Client: The target is a cytidyltransferase-like domain-containing protein: MKTVMVFGTFDGIHEGHRAMLKEARSLGDRLIVVVAQDHIIEHIKGELPRVNLLKRFEHLQRKDYVDEVVIGDSELGVWHIVRSRKPNLIAVGHDQQALHENLLDHYGELGCRPELVLLSHYEVSKERTYPRY

The starting design is an 89-residue minibinder: QKKEYEKEEDKERALKILKQIAKSFAEQAVDEGYNYNDEEAIEMAKIYFDQLKKLYREYVGDDGDEDDEKEFKKKLSVEETIEIFKELQ

Modelled complex:
Amino acid sequence: MKTVMVFGTFDGIHEGHRAMLKEARSLGDRLIVVVAQDHIIEHIKGELPRVNLLKRFEHLQRKDYVDEVVIGDSELGVWHIVRSRKPNLIAVGHDQQALHENLLDHYGELGCRPELVLLSHYEVSKERTYPRY
Amino acid sequence: QKKEYEKEEDKERALKILKQIAKSFAEQAVDEGYNYNDEEAIEMAKIYFDQLKKLYREYVGDDGDEDDEKEFKKKLSVEETIEIFKELQ
């Protein structure tokens, strides 16, 4: 069983999110979505999400192409969820360079060797929002 | 009518998801290798319980009331949160 893990805020799920998640799911047999906690989003973006953690979790859990939803770590850069779940592959969004760099900096500490794959860039409508583009 | 019935069903689903979130919080604490003494475990459980209550309150919105808060406490309490922490150790 090839487990794929993807990270994001998912503050309002739109067509760009759905396309990205479907691509990630196609890379393996099981997709785990790691959804960021509200305070992490506030730290990164300077404001709380418009859709809180409970709603974001619920919206993701309903998607047929999402096999499991888990909560992101309470601190940036600790990677507990990766060490615990030991995914085969981590799919990285086009605009998640900071996450990708931090993951590489800690790669030797993960206790597993997930393949890192860069996902396609998805545009929805006229907005360049997901994941914050 | 349908909106009210859907709200009741959504509240029950939200409470189930909050238990999943509580378990995730406890698993993160254990995965960090943190050994809680009794006082620290209780304080962490209170912090997580307050986060869960805030999430529920925001979910029910401005028309939430004392009955919604009582229902939350019936389904998920500070004591239950502490027990989830203990079960994972």
């Amino acid at each position: 069983m090839k487990t794929v893990m993807v990270f994001g805020t998912f503050d309002g799920i739109h067509e760009g999110h759905r396309a990205m998640l479907k691509e990630a799911r196609s890379l393996g047999d099981r997709l785990i979505v790691v959804v960021a906690q509200d305070h992490i989003i506030e730290h990164i973006k300077g404001e709380l999400p418009r859709v809180n953690l409970l709603k974001r979790f619920e919206h993701l859990q309903r998607k047929d192409y999402v096999d499991e939803v888990v909560i992101g770590d309470s601190e940036l850069g600790v990677w507990h969820i990766v060490r615990s779940r030991k995914p085969n592959l981590i799919a990285v969004g086009h605009d998640q360079q900071a996450l990708h760099e931090n993951l590489l900096d800690h790669y030797g500490e993960l206790g597993c060797r997930p393949e890192l794959v860069l996902l396609s860039h998805y545009e929805v409508s006229k907005e360049r929002t997901y994941p914050r583009y | 009518q349908k909106k009210e019935y859907e709200k009741e069903e959504d509240k029950e689903r939200a409470l189930k998801i909050l238990k999943q979130i509580a378990k995730s919080f406890a698993e993160q604490a254990v995965d960090e290798g943190y050994n809680y003494n009794d006082e620290e475990a209780i304080e962490m459980a209170k912090i997580y319980f307050d986060q869960l209550k805030k999430l529920y309150r925001e979910y029910v919105g401005d028309d939430g009331d004392e009955d919604d808060e009582k229902e939350f406490k019936k389904k998920l309490s500070v004591e239950e949160t502490i027990e989830i922490f203990k079960e994972l150790q």

How does it sit?

Consultant: All structures and binding outcomes here are computational estimates, and none has been measured. Binder helix 1 lies across the target's hydrophobic L54, F57 and I71. At one end, binder R13 forms a salt bridge with target E58; at the other, binder Q28, D31 and E32 meet the target's G72 to S74 loop, S84 and H80. Binder helix 2 adds contacts around target N52 to K55.

Client: Binder Q20 touches target F57 and Q61, S24 touches target I71, and L55 touches target L53. Does combining Q to S at position 20, S to Y at 24 and L to K at 55 improve or worsen binding?

Consultant: It is predicted to worsen it. No reliable pose emerges, so no single mutation can be blamed.

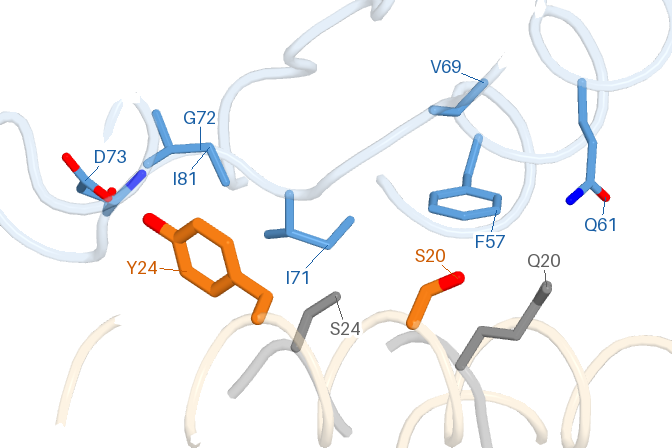
S to Y at 24 and Q to S at 20, overlaid on the earlier pose near target F57, Q61 and I71, with old side chains gray, new ones orange and target residues blue. Here and below, any dashes link polar atoms that lie close in one sampled model; a bond that most other predictions lack is treated as absent in the text.

Client: Binder L18 and L55 rest on target L54 and L53. Is L to A at position 18 with L to K at 55 better, worse or the same?

Consultant: Worse, by prediction, with an uncertain pose. Losing hydrophobic cover for those target leucines may be why.

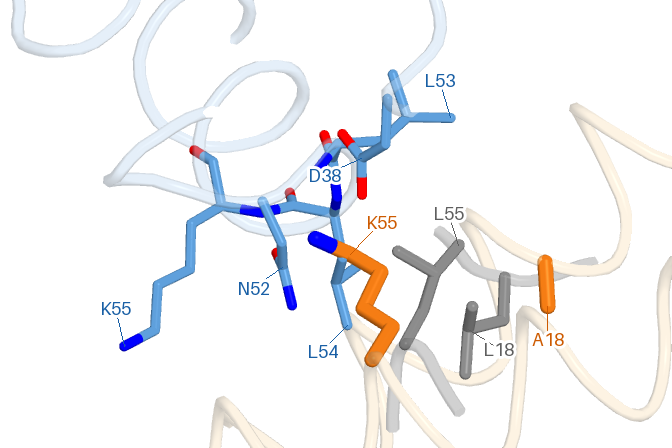
L to K at 55 and L to A at 18, overlaid on the earlier pose near target L53 and L54.

Client: Would S to Q at position 24, beside target I71, bind weaker than the starting design, or stronger?

Consultant: Stronger, the predictions say, making this the current lead. Binder Q24 hydrogen-bonds to the backbone of target V69 and I71 and packs against V70 and I71. Its longer side chain probably reaches a strand edge that serine cannot.

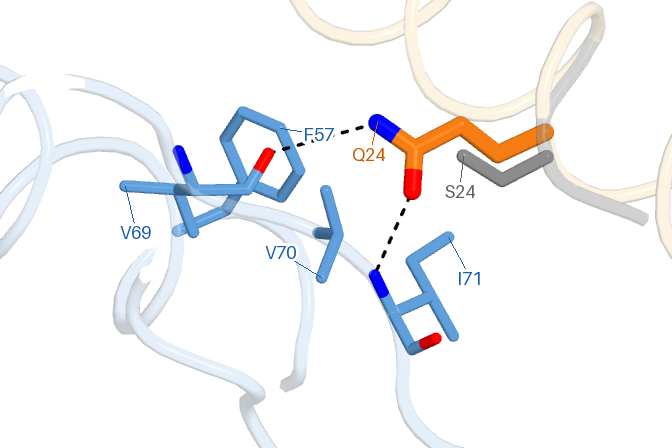
S to Q at 24, beside target V69, V70 and I71.

Client: Binder Q24 holds that strand, E32 touches target S74 and H80, and Y59 touches target L54, K55 and E58. After Q to E at position 24, E to Q at 32 and Y to M at 59, how well does it bind?

Consultant: Far less well, as modelled, with no dependable pose. Glutamate cannot donate a hydrogen bond as glutamine does, which may matter, though the other mutations could contribute.

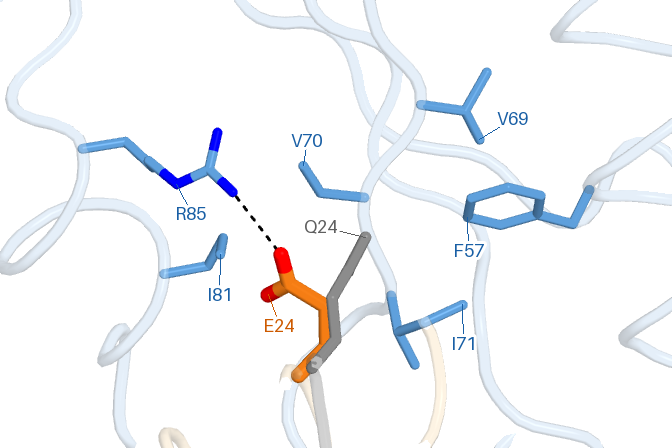
Q to E at 24, near target V69, V70 and I71.

Client: Is E to K at position 32, against target S74 and H80, harmful or helpful?

Consultant: Neither; it is computed as roughly neutral, so the current lead stays. Lysine keeps both contacts, suggesting that reach matters more than charge here.

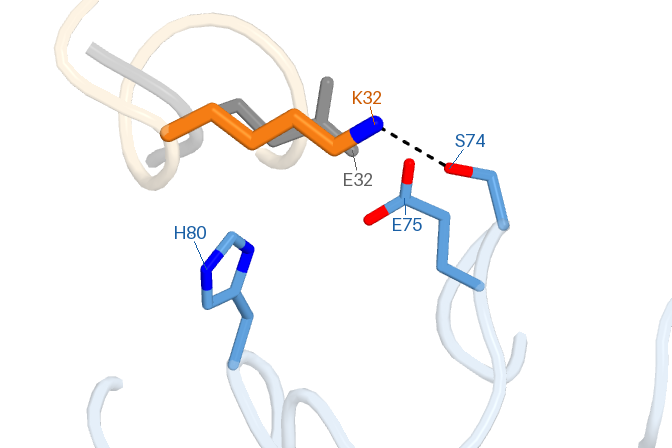
E to K at 32, near target S74, E75 and H80.

Client: Binder F49 and G61 have no stable target contact. If the binder carried F to N at position 49 and G to E at 61, would binding get stronger?

Consultant: Yes, it is expected to, and both join the current lead. Neither new residue steadily touches the target, and the small shifts elsewhere leave the gain unexplained.

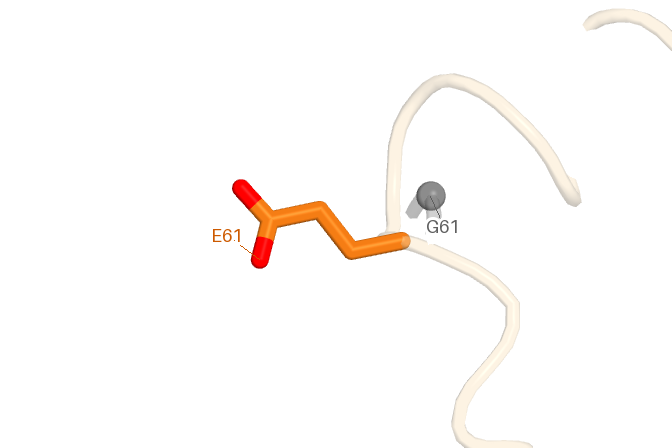
G to E at 61, with no target residue close enough to draw.

Client: Binder E9 has no steady partner, D10 pairs with target R62, and D31 touches target H80. Does combining E to K at position 9, D to E at 10 and D to Y at 31 improve or worsen binding?

Consultant: Neither; the prediction looks neutral, and the variant is set aside. Binder Y31 contacts target H80 and R83, perhaps offsetting the lost salt bridge to R62.

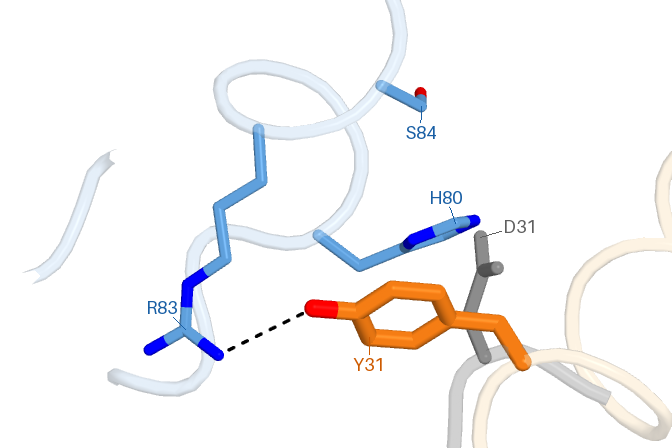
D to Y at 31, near target H80, R83 and S84.

Client: Binder R13 pairs with target E58, I17 covers target L54, F57, E58 and Q61, F25 meets target I71, and E32 meets target S74 and H80. Is the variant with R to Y at position 13, I to T at 17, F to I at 25 and E to R at 32 better, worse or the same?

Consultant: Far worse in the prediction, without a trustworthy pose. Removing a salt bridge while shrinking hydrophobic side chains may be too much at once.

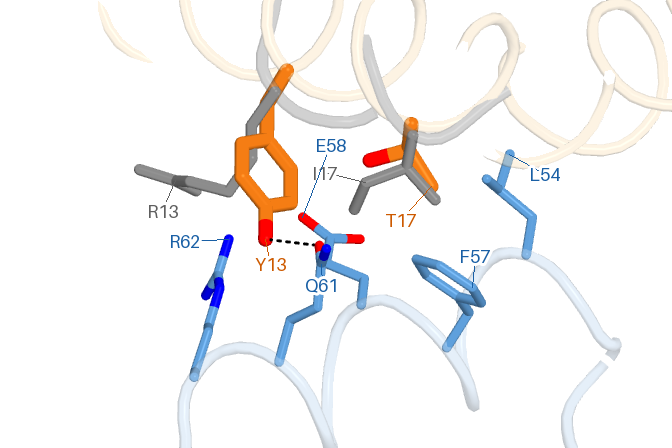
I to T at 17 and R to Y at 13, near target L54, F57, E58 and R62.

Client: Binder Q24 bonds to the target strand, and binder E58 to target N52. Would Q to E at position 24 with E to K at 58 bind weaker or stronger?

Consultant: Much weaker, by prediction, and its placement is unresolved. Suspicion again falls on glutamate at 24, although this variant does not isolate it.

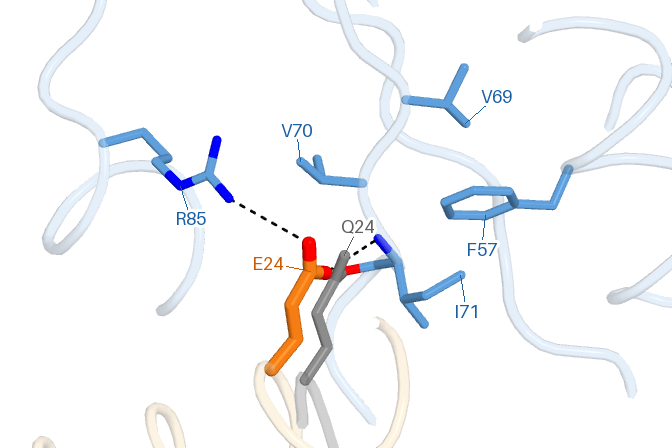
Q to E at 24, near target F57, V69 and I71.

Client: Binder I17 covers target L54, F57, E58 and Q61, D31 touches target H80, and binder K73 has no steady partner. After I to T at position 17, D to Y at 31 and K to D at 73, how well does it bind?

Consultant: Better than before, as modelled, and all three enter the current lead. Binder T17 retains target L54 and F57, while Y31 spreads over target H80, R83 and S84. The broad ring may help, but it also appears in a neutral variant, so credit is uncertain.

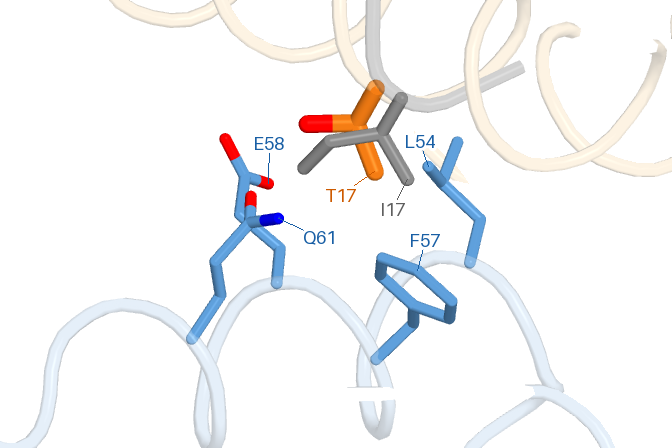
I to T at 17, near target L54, F57, E58 and Q61.

Client: Binder I21 rests on target L54 and F57, Y56 grazes target L54, and binder K7 and G64 lack steady contacts. Is combining K to T at position 7, I to L at 21, Y to F at 56 and G to Y at 64 harmful or helpful?

Consultant: Helpful, the predictions say, and this becomes the current lead. Binder L21 adds target L53, and binder E61 now forms a salt bridge with target K55. The other mutated residues gain no contacts. Leucine's branching may fit this patch better.

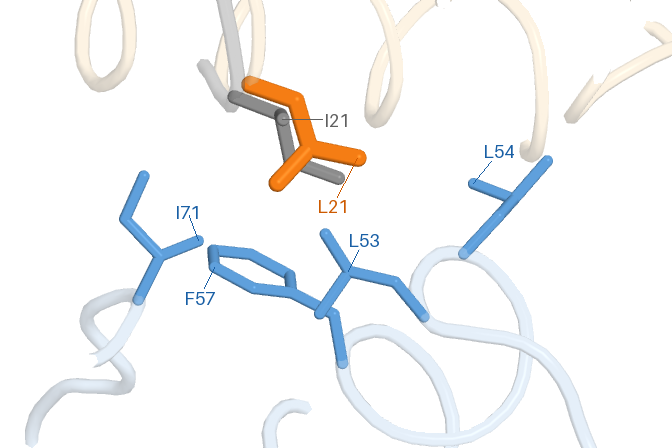
I to L at 21, near target L53, L54, F57 and I71.

Client: Binder D10 grazes target E58, Q24 and F25 meet the strand around target I71, and Y59 covers target L54 and K55. With D to E at position 10, Q to H at 24, F to L at 25 and Y to R at 59, would binding get stronger?

Consultant: No, it is predicted to weaken greatly, with no settled pose. Replacing the strand-binding amide and two aromatic contacts together is a plausible cause.

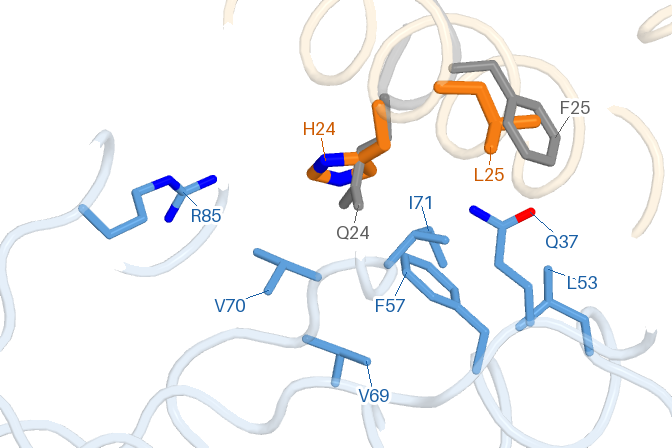
Q to H at 24 and F to L at 25, near target F57, V69 and I71.

Client: Binder F25 touches target I71, and E32 touches target S74 and H80. Does F to M at position 25 with E to N at 32 improve or worsen binding?

Consultant: It worsens the computed binding. Binder M25 only brushes target Q37, L53 and I71, while N32 keeps a bond to target S74 but loses its backbone and H80. Both positions seem to fit more loosely.

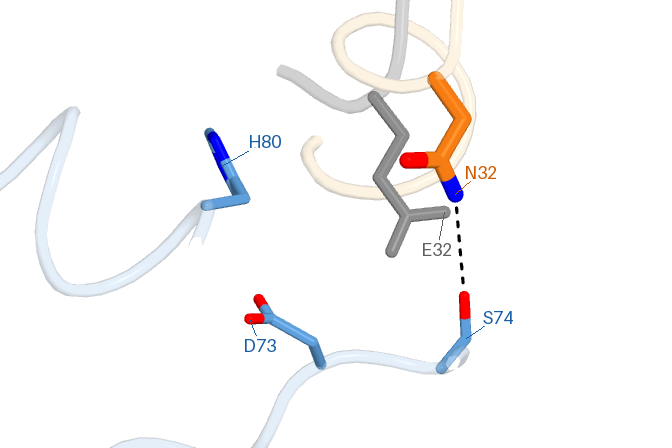
E to N at 32, near target D73, S74 and H80.

Client: Alongside those F25 and E32 contacts, binder Y31 covers target H80 and S84, and binder E58 bonds to target N52. Is the variant with F to K at position 25, Y to M at 31, E to D at 32 and E to P at 58 better, worse or the same?

Consultant: Far worse, by prediction. Binder K25 trades target I71 for a hydrogen bond to Q37, and binder M31 and D32 still reach target H80. Binder P58 only skims target N52, and the salt bridge to target K55 disappears. Lost aromatic packing and a proline within helix 2 are likely costs.

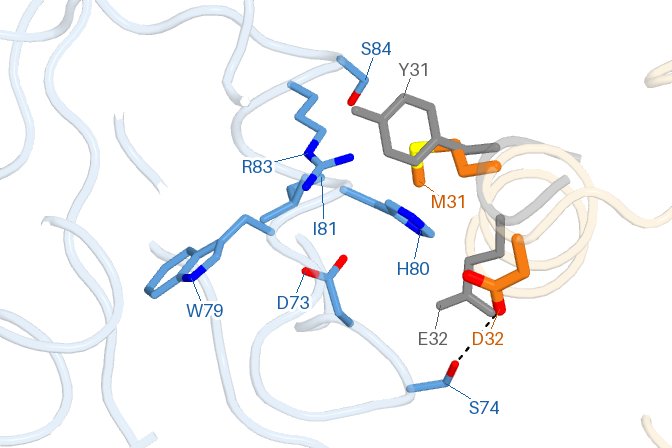
E to D at 32 and Y to M at 31, near target S74, H80 and S84.

Client: Binder L21 covers target L53, L54 and F57, while binder K23 and A45 lack steady contacts. Would L to I at position 21, K to R at 23 and A to V at 45 bind weaker or stronger?

Consultant: Weaker, as modelled, despite a new salt bridge from binder E27 to target R85. Binder I21 swaps target L53 for I71, consistent with leucine fitting better.

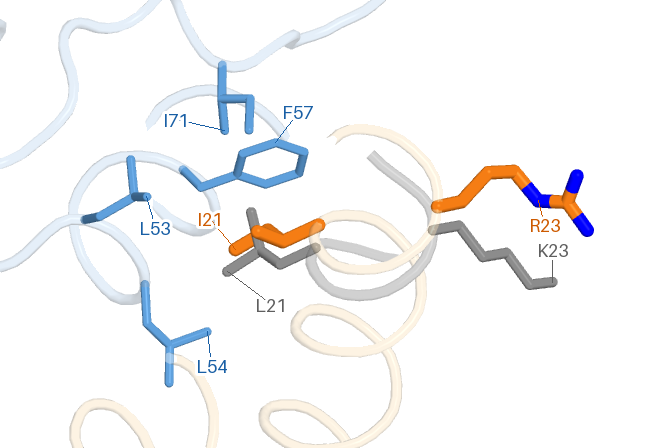
L to I at 21 and K to R at 23, with target L53, L54, F57 and I71.

Client: Binder Q1 and A29 lack steady contacts too. After Q to M at position 1, A to L at 29 and L to I at 21, on that same patch, how well does it bind?

Consultant: Less well, the predictions say. Here binder I21 keeps target L53 and F57 and adds I71, but loses L54. Isoleucine seems less able to cover both target leucines, though the accompanying mutations cloud that reading.

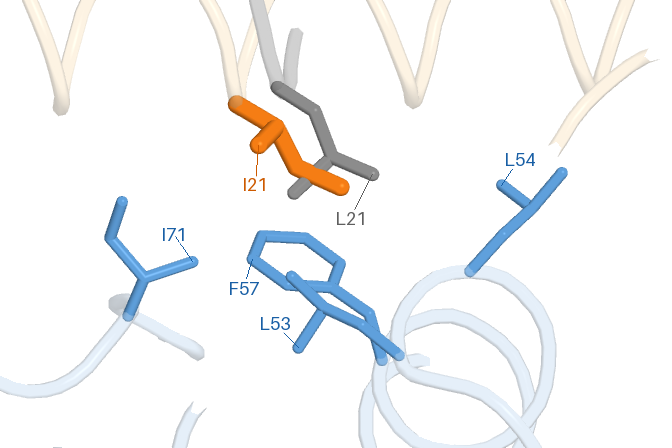
L to I at 21, near target L53, L54, F57 and I71.

Client: Which design comes out best overall?

Consultant: This one: QKKEYETEEDKERALKTLKQLAKQFAEQAVYEGYNYNDEEAIEMAKIYNDQLKKLFREYVEDDYDEDDEKEFDKKLSVEETIEIFKELQ

It carries T7, T17, L21, Q24, Y31, N49, F56, E61, Y64 and D73. It is predicted to bind far better than the start, with a confidently modelled interface.

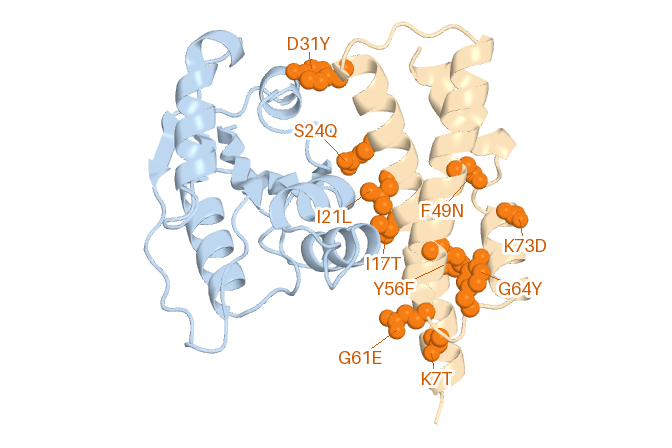
The final complex, with the target pale blue, the binder pale orange and side chains that differ from the start as orange spheres.

Client: What does this target want from a binder?

Consultant: The predictions favor glutamine at binder position 24, bonding to the backbone of target V69 and I71; it is the only gain traced to a single mutation. Around it, they favor hydrophobic cover for target L53, L54, F57 and I71, supplied by binder L18, L21, F25 and Y59, with threonine tolerated at 17.

At the edges, the favored design places Q28 on the target's G72 and D73, a tyrosine at 31 against target H80, and a long polar side chain at 32 on target S74, where glutamate and lysine both serve. Binder R13 and E61 pair with target E58 and K55, and binder E58 bonds to target N52.

The warnings all come from combined mutations, so they are less certain. The predictions disfavor variants that replace Q24, give up the aromatic rings at 25 or 59, shorten 18 or 32, return to isoleucine at 21, or put lysine at 55 or proline at 58.